Target, a DUF3617 family protein from Alcanivorax: MNTATRFGLCLLTALPLSLASLATQANELTPGLWEITAKLNSPAVPDAMRNQVRKECLTQAQAANPEIAMRDSWKQGGCGAGEVNRSGNTLHWSASCKMPGSNTPTKIRGEMVLHNPKHYTTSTTVTGNKQSMTTHSEAKWLGACDK

Starting antibody Fv: VH: EVQLQQSGPELVKPGASVKMSCKASGYTSTFDFMHWVKQKPGQGLEWIGYILTGIAIIKYNEKFKGKATLTSDKSSSTAYMELSSLTSEDSAVYYCARGSVMDYWGQGTLVTVSA VL: DIVMTQSPATLSVTPGDRVSLSCRASQSVNNLLHWYRQKSHESPRLLIKYATQSASGIPSRFSGSGSGSDFTLSINSVEPEDVGVYYCQNMTFFTATFGSGTKLEIK

The predicted pose of the binder on its target:
Amino acid sequence: MNTATRFGLCLLTALPLSLASLATQANELTPGLWEITAKLNSPAVPDAMRNQVRKECLTQAQAANPEIAMRDSWKQGGCGAGEVNRSGNTLHWSASCKMPGSNTPTKIRGEMVLHNPKHYTTSTTVTGNKQSMTTHSEAKWLGACDK
Amino acid sequence: EVQLQQSGPELVKPGASVKMSCKASGYTSTFDFMHWVKQKPGQGLEWIGYILTGIAIIKYNEKFKGKATLTSDKSSSTAYMELSSLTSEDSAVYYCARGSVMDYWGQGTLVTVSA
Amino acid sequence: DIVMTQSPATLSVTPGDRVSLSCRASQSVNNLLHWYRQKSHESPRLLIKYATQSASGIPSRFSGSGSGSDFTLSINSVEPEDVGVYYCQNMTFFTATFGSGTKLEIK
């Protein structure tokens, strides 16, 4: 009896199943209103400012491409091009900024974890002149943006 | 006591750039927020941005990105703001203000843009 | 973007009056709300920090109250030197926003 047919079917079925992947993890955010909680660790930050909460409206373009939104935020800070790399549901970034008259560059490192389309966390550390500031944030989707 | 001394008034042509300074004295902190604030004649206060000295973190009001450039020189305790591509809308007094709560203010720098 | 709304725009008073100036934020700013007075041809001066705390050297007639999104600056007996424009300002997520100001004038 023909056993070669059963082996062929097993190979075909095993290959498609092996493509079921963790790559279906959340790669996008949901547009709309988000609540962002931030905790800051720096000697320069008064106690009253160390824990903050703010609501922000995330556009569809920003939500679809968190990497692009992040890079746009970097350019606003006056640092040159940074590096953003994705590993699964985690984005890593780094940048180095040189200030006129400074002998020590300012270094920025961080990560964003996209837990699902309605929840992310970040951790960012800025270091310069032997001092540092770390910000941890958590963001949760609340619904549609108000007008 | 902490004092902020700003550079003198500037009369400039449209399309030019201007760079003004804010020198802190009597201050010993390794970190400090140095804010810049615009006030057009007869109008309210408008925040431009800050530089956090020591680490050189800079934050701009979105409205002033591409218009204002903030820098600092730690060795001289001086912060700078450069305004580019000047128009009549840039004619104003520009203040520097120190601290997370802006508890110290400079005397202001008048910028007048005229053809 | 947080919008700071101050009212009234202008307040005309007699010396000795008790007055209240209102500041409303478009979302909660917790207690990260500060009050400044600007006299004519002068730099702004910090009066109240963190909604309720007097800044150094500020007369006791000035007080602040409120939290979240609704804030009040009170002057319990207005003096002639209190003429000026009063601004509220929030500083959340390292972004400063000023209100439009309340002009306080005598008479």
């Amino acid at each position: 009896m023909n056993t070669a047919t059963r082996f062929g079917l097993c190979l075909l079925t095993a290959l498609p199943l092996s493509l079921a992947s963790l790559a279906t993890q959340a790669n996008e955010l949901t547009p709309g209103l988000w609540e962002i909680t931030a905790k800051l660790n720096s000697p320069a930050v008064p106690d009253a400012m160390r824990n903050q909460v703010r609501k922000e409206c995330l556009t569809q373009a920003q939500a679809a491409n968190p990497e692009i939104a992040m890079r746009d935020s970097w350019k606003q800070g006056g640092c040159g091009a940074g590096e953003v790399n994705r590993s699964g549901n985690t984005l890593h970034w780094s940048a180095s900024c040189k200030m006129p008259g400074s002998n020590t560059p300012t270094k920025i490192r961080g990560e964003m974890v996209l837990h699902n389309p309605k929840h992310y966390t970040t951790s960012t550390t800025v270091t310069g002149n032997k001092q540092s500031m770390t910000t941890h944030s958590e963001a949760k989707w609340l619904g549609a943006c108000d007008k | 006591e902490v004092q902020l001394q700003q550079s003198g008034p500037e009369l400039v042509k449209p399309g030019a750039s201007v760079k003004m300074s804010c020198k802190a004295s009597g201050y010993t902190s390794t970190f400090d927020f140095m804010h810049w604030v615009k006030q057009k004649p007869g109008q309210g206060l408008e925040w431009i941005g800050y530089i956090l000295t020591g680490i050189a973190i800079i934050k701009y009001n979105e409205k002033f990105k591409g218009k204002a450039t903030l820098t600092s020189d730690k060795s001289s305790s001086t912060a700078y703001m450069e305004l580019s591509s000047l128009t009549s809308e840039d004619s104003a007094v520009y203040y520097c203000a120190r601290g997370s709560v802006m508890d110290y203010w400079g005397q202001g720098t008048l910028v007048t843009v005229s053809a | 973007d947080i919008v700071m709304t101050q009212s009234p725009a202008t307040l005309s008073v007699t010396p000795g009056d008790r007055v209240s100036l209102s500041c409303r934020a478009s979302q909660s700013v917790n207690n990260l709300l500060h009050w400044y007075r600007q006299k004519s041809h002068e730099s702004p001066r910090l009066l109240i920090k963190y909604a309720t705390q007097s800044a150094s050297g500020i007369p006791s007639r000035f007080s602040g109250s409120g939290s979240g999104s609704d804030f009040t600056l009170s002057i319990n007996s207005v003096e002639p030197e209190d003429v000026g424009v009063y601004y509220c300002q929030n500083m959340t997520f390292f972004t400063a926003t000023f209100g439009s100001g309340t002009k306080l004038e005598i008479k």

Numbering is sequential along each chain. Binder residues are marked VH or VL, and unmarked residues belong to the target. The site has two main parts. VL faces strand residues Ile36, Ala38, Leu40 and Gln52 to Lys55, together with loop residue Val45 and helical Ala48 and Met49. VH faces Pro43, Ala44, Pro46, Met99, Thr106 and the stretch from Val126 to Met133.

All structures and binding effects described here are computed, not measured. Each mutant is built on, and compared with, the best design so far, called the baseline.

## Mutant 1: VH Ile51Leu, VL Phe94Tyr

VH Ile51, in CDR-H2, makes no steady target contact, while VL Phe94, in CDR-L3, rests against Leu40, Val45 and Met49. The predicted grip of the double mutant loosens sharply. The model cannot place it reliably, so its contacts are unknown. Tyrosine may bring a poorly accommodated hydroxyl into a nonpolar patch, but the two changes are not separated here.

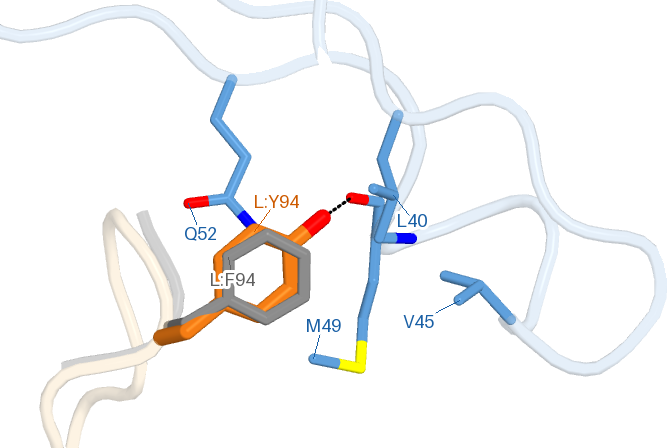
VL Phe94Tyr with Leu40, Val45, Met49 and Gln52, showing the old side chain in gray, the new one in orange and target residues in blue. In every panel, a dashed line is a polar contact in that particular model; the text counts only contacts that most of the models share.

## Mutant 2: VH Gly54Phe, VL Phe94Pro

VH Gly54, in CDR-H2, hydrogen-bonds through its backbone to Asn129, and VL Phe94 covers Leu40, Val45 and Met49. Benchmarked against the baseline, the mutant ranks far lower for predicted binding. No dependable pose emerges. Either change could be responsible, since phenylalanine adds bulk where there was no side chain, and proline removes an aromatic surface while constraining the backbone.

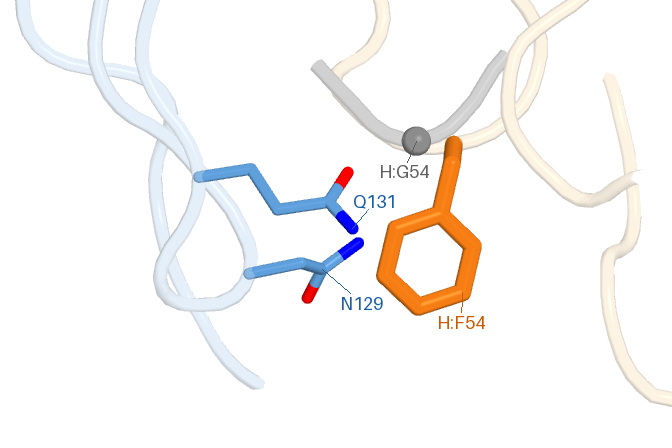
VH Gly54Phe, overlaid on the baseline pose, with Asn129 and Gln131.

## Mutant 3: VL Tyr50Met, VL Phe93Tyr

VL Tyr50, in CDR-L2, touches Ala48. VL Phe93, in CDR-L3, lies across Ile36, Ala38, Gln52, Val53 and Arg54, and its backbone hydrogen-bonds to Gln52. The computed binding call is a large loss. The arrangement of the complex becomes uncertain. Trading a flat ring for flexible methionine may matter, as may adding a hydroxyl against the strands.

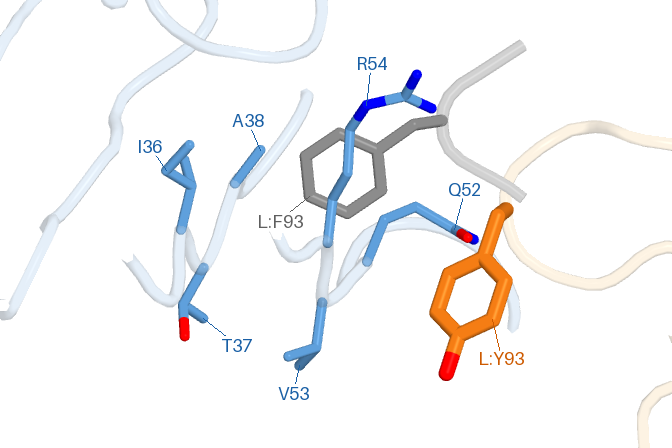
VL Phe93Tyr with Ile36, Ala38, Gln52, Val53 and Arg54.

## Mutant 4: VL Phe93Val

The binder is altered only at VL Phe93, the ring spanning Ile36, Ala38 and Gln52 to Arg54. Its predicted grip is thereby greatly loosened. No reliable placement is found. Valine is hydrophobic but short and branched, which suggests that this surface needs the reach and flat shape of phenylalanine as well as its nonpolar character.

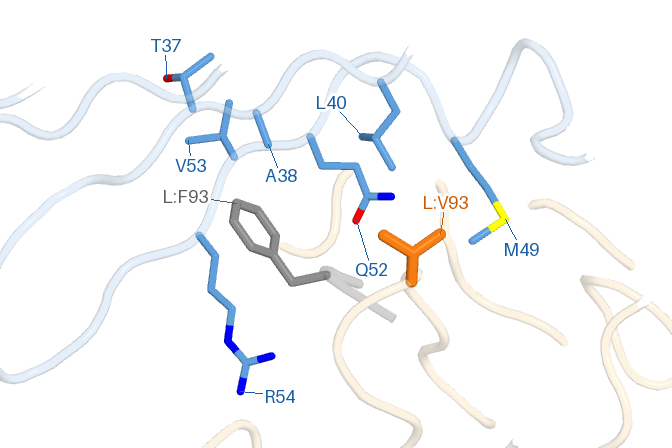
VL Phe93Val, overlaid on the baseline pose, with Ala38, Gln52, Val53 and Arg54.

## Mutant 5: VH Ser100Thr, VL Phe93Tyr

VH Ser100, in CDR-H3, sits against Pro46, and VL Phe93 against the strands carrying Ile36 and Val53. The modelled grip of this mutant weakens markedly. Its pose is again unresolved. Sharing VL Phe93Tyr with mutant 3 makes the hydroxyl a suspect, although that change is not tested alone and threonine's extra methyl could also contribute.

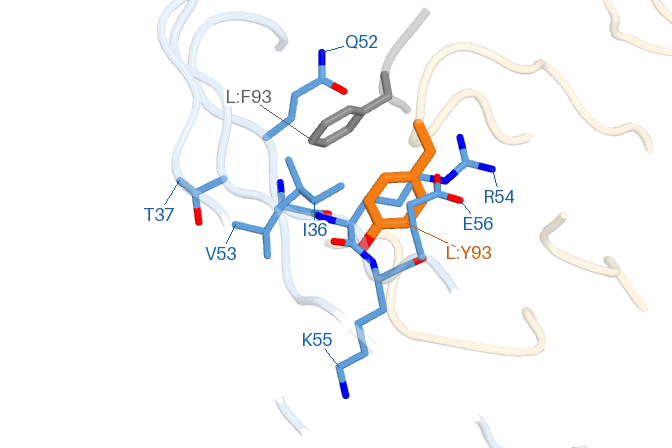
VL Phe93Tyr, overlaid on the baseline pose, with Ile36 and Gln52 to Glu56.

## Mutant 6: VH Thr30Ser

VH Thr30, in CDR-H1, has no steady contact with the target. Against the baseline, the serine mutant ranks higher for predicted binding. Serine makes no steady contact either, although VL Tyr50 now also touches Met49. The local contacts do not explain the gain, which may be indirect. VH Thr30Ser is carried forward.

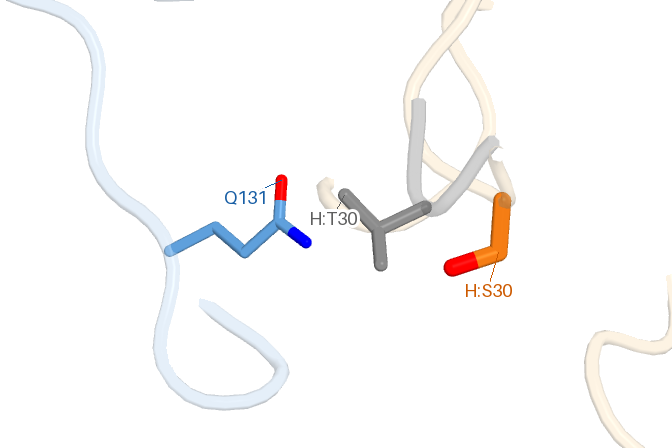
VH Thr30Ser with Gln131.

## Mutant 7: VL Phe94Tyr

In the new baseline, VL Phe94 contacts Leu11, Val45 and Met49. The binding call for tyrosine here is a large predicted loss. The model settles on no trustworthy pose. This single change shows that the added hydroxyl suffices for the loss, probably because it crowds the patch or is costly to bury among nonpolar side chains.

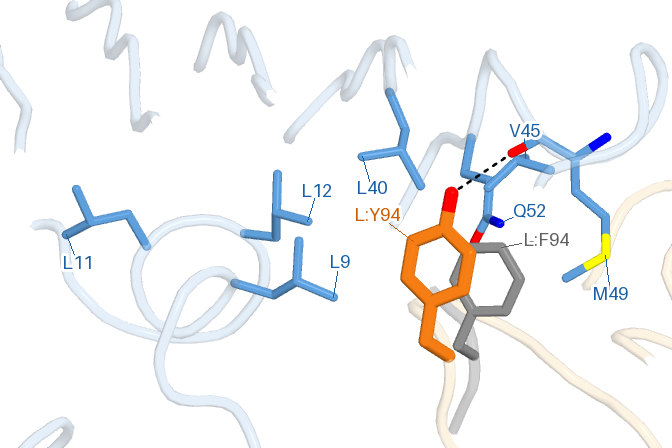
VL Phe94Tyr with Leu11, Leu40, Val45, Met49 and Gln52.

## Mutant 8: VH Ile58Phe, VL Phe94Tyr

The binder is altered at VH Ile58, a CDR-H2 residue that grazes Gly77 and Met99, and at VL Phe94, which meets Leu11, Val45 and Met49. Its computed grip is thereby much reduced. New contacts cannot be assigned with confidence. VL Phe94Tyr alone could account for this, so little is learned about VH Ile58Phe.

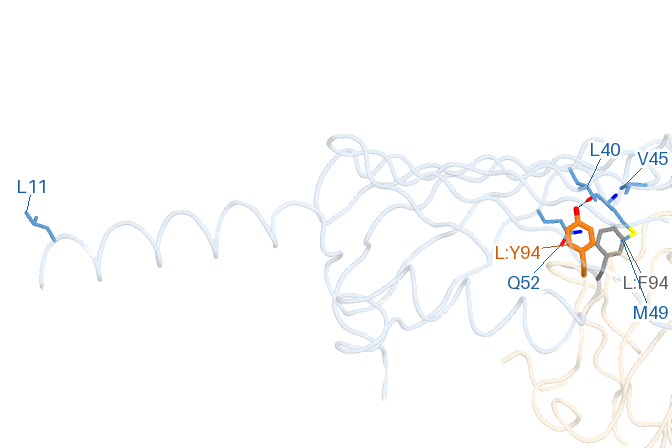
VL Phe94Tyr beside Leu11, Leu40, Val45 and Met49.

## Mutant 9: VL Asn30Arg

VL Asn30, in CDR-L1, does not steadily touch the target. The predicted grip of the arginine mutant loosens considerably. Arginine nevertheless forms a hydrogen bond to the backbone of Asn51, so the contacts do not explain the result. Accommodating a long, charged side chain may cost more than that bond returns.

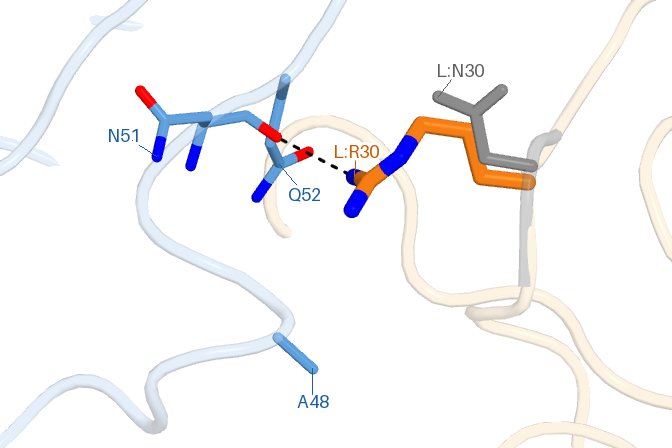
VL Asn30Arg with Ala48, Asn51 and Gln52.

## Mutant 10: VH Ser30Glu

VH Ser30 lacks a steady partner on the target. Benchmarked against the baseline, the glutamate mutant ranks about equally for predicted binding.

The pose shifts, and VH Glu30 lies against Gly128 and Asn129 while hydrogen-bonding to the backbone of Asn129, Lys130 and Gln131. A carboxylate suits such a loop because it can accept bonds from neighboring backbone amides. VH Phe31 also reaches Ser132, VH Lys74 forms a backbone hydrogen bond with Pro100, and VH Ser75 meets Gly101. However, the hydrogen bonds from VH Gly54 to Asn129 and VH Lys65 to Gln76 disappear, as does the contact of VH Ala56 with Met99. Gains and losses appear to cancel, and the baseline keeps serine.

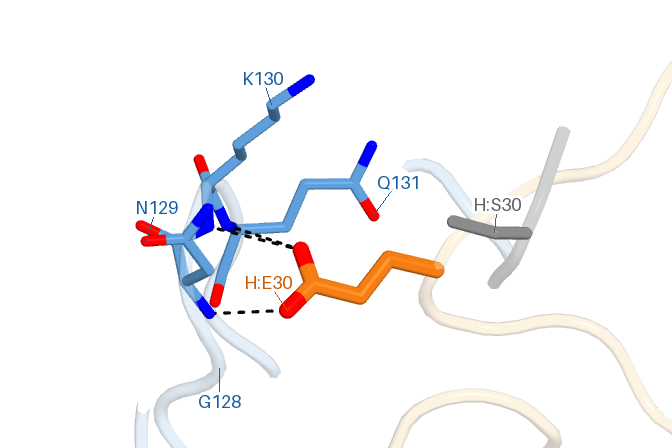
VH Ser30Glu with Gly128 to Gln131, the earlier binder being overlaid on the new pose.

## Mutant 11: VH Thr53Ser, VL Phe94Tyr

VH Thr53, in CDR-H2, has no steady contact, whereas VL Phe94 nestles among Leu11, Val45 and Met49. The modelled binding call is a large loss. The mutant cannot be positioned reliably. The tyrosine is the likely cause and would mask any effect of VH Thr53Ser.

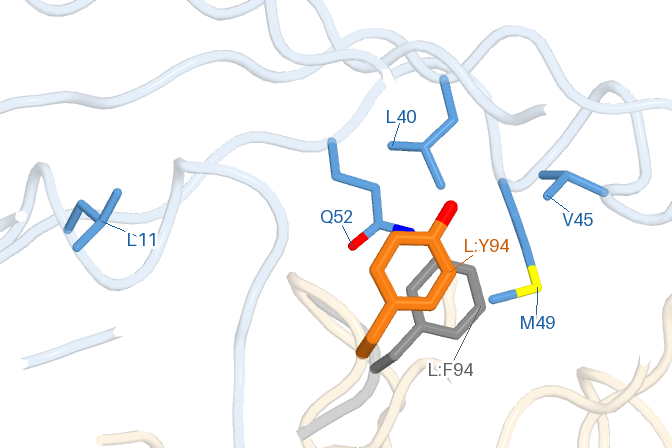
VL Phe94Tyr alongside Leu11, Val45, Met49 and Gln52.

## Mutant 12: VL Met91Val, VL Phe94Tyr

The binder is altered twice in CDR-L3, where VL Met91 touches Met49 and VL Phe94 touches Leu11, Val45 and Met49. Its expected grip is thereby greatly loosened.

VL Val91 retains the Met49 contact, and VL Tyr94 lies against Leu40, Val45 and Met49, hydrogen-bonding to the Met49 backbone. VH Leu52 gains Met133, while VH Lys65 loses its bond to Gln76. Tyrosine can therefore find a polar partner, but apparently not one that repays the cost of housing its hydroxyl. The valine's own effect remains unknown.

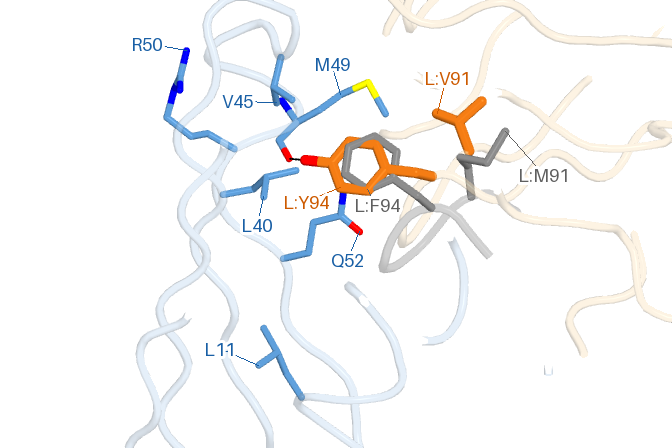
VL Met91Val and VL Phe94Tyr with Leu11, Leu40, Val45 and Met49.

## Mutant 13: VH Ser30Glu, VH Ile55Val

VH Ser30 makes no steady contact. VH Ile55, in CDR-H2, touches Thr106, Val126, Gln131 and Ser132, and hydrogen-bonds through its backbone to Thr106. The predicted grip of the double mutant tightens.

The pose shifts, and VH Glu30 again binds the backbone of Asn129 to Gln131. VH Val55 keeps only its packing against Thr106 and Val126. VH Phe31 gains Ser132, VH Ile58 settles against Gly77, and VH Tyr60 meets Gln76, while the hydrogen bonds of VH Gly54 and VH Lys65 are lost. Because glutamate alone is neutral, valine appears to tip the balance, perhaps by leaving room for the loop to settle against VH Glu30. Valine is untested without glutamate, and both changes are carried forward.

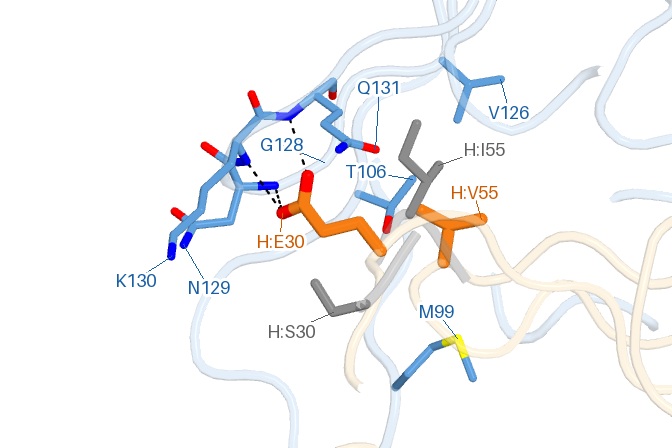
VH Ser30Glu and VH Ile55Val with Thr106, Val126 and Gly128 to Gln131.

## Mutant 14: VH Phe33Arg, VH Thr53Ser

VH Phe33, in CDR-H1, makes no steady contact, and VH Thr53 now brushes Met99. Compared with the baseline, the mutant ranks higher for predicted binding. VH Arg33 still has no steady partner, and VH Ser53 only brushes Met99. The contacts offer no explanation, and neither change can be credited separately. Both are retained.

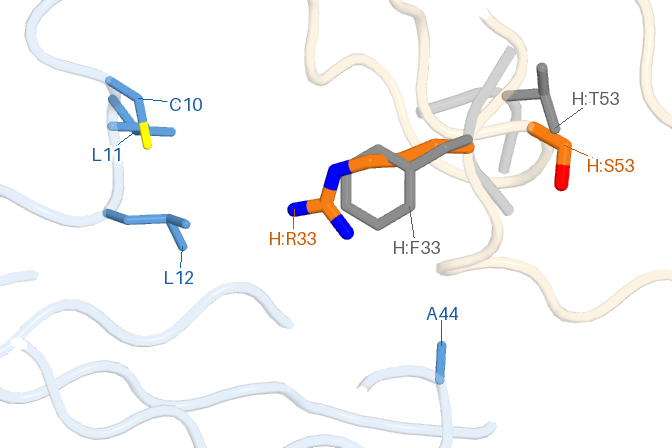
VH Phe33Arg and VH Thr53Ser with Cys10, Leu11, Leu12 and Ala44.

## Final design

Mutant 14 is the best design overall: VH: EVQLQQSGPELVKPGASVKMSCKASGYTSEFDRMHWVKQKPGQGLEWIGYILSGVAIIKYNEKFKGKATLTSDKSSSTAYMELSSLTSEDSAVYYCARGSVMDYWGQGTLVTVSA VL: DIVMTQSPATLSVTPGDRVSLSCRASQSVNNLLHWYRQKSHESPRLLIKYATQSASGIPSRFSGSGSGSDFTLSINSVEPEDVGVYYCQNMTFFTATFGSGTKLEIK

It differs from the start by VH Thr30Glu, VH Phe33Arg, VH Thr53Ser and VH Ile55Val, with VL unchanged. Its predicted binding is far better than that of the starting Fv, although the modelled interface is only moderately confident.

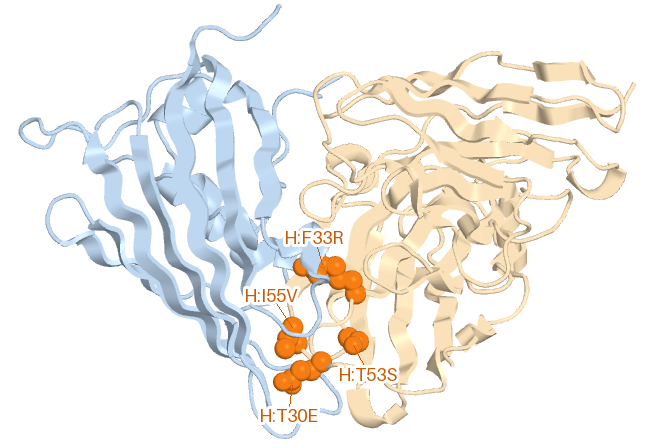
The final complex, with the target in pale blue, the binder in pale orange and side chains that differ from the start as orange spheres.

## What the target favors

The predictions favor two phenylalanines in CDR-L3: VL Phe93 across Ile36, Ala38 and Gln52 to Arg54, and VL Phe94 against Leu40, Val45 and Met49. VL Tyr50 and VL Met91 add packing around Met49, though neither is tested alone. On the other side, they favor the carboxylate of VH Glu30 at the backbone of Asn129 to Gln131, paired with compact, nonpolar VH Val55 at Thr106. The ring of VH Phe31 covers Val126 and Gln131 to Met133. VH Arg33 and VH Ser53 are favored as a pair, for reasons that remain unclear.

The clearest changes to avoid are VL Phe93Val, VL Phe94Tyr and VL Asn30Arg, each a large predicted loss alone. VL Phe93Tyr, VL Phe94Pro and VH Gly54Phe are suspect but are seen only in combination. In these models, preserving the nonpolar fit of CDR-L3 appears to matter more than adding a hydrogen bond beside it.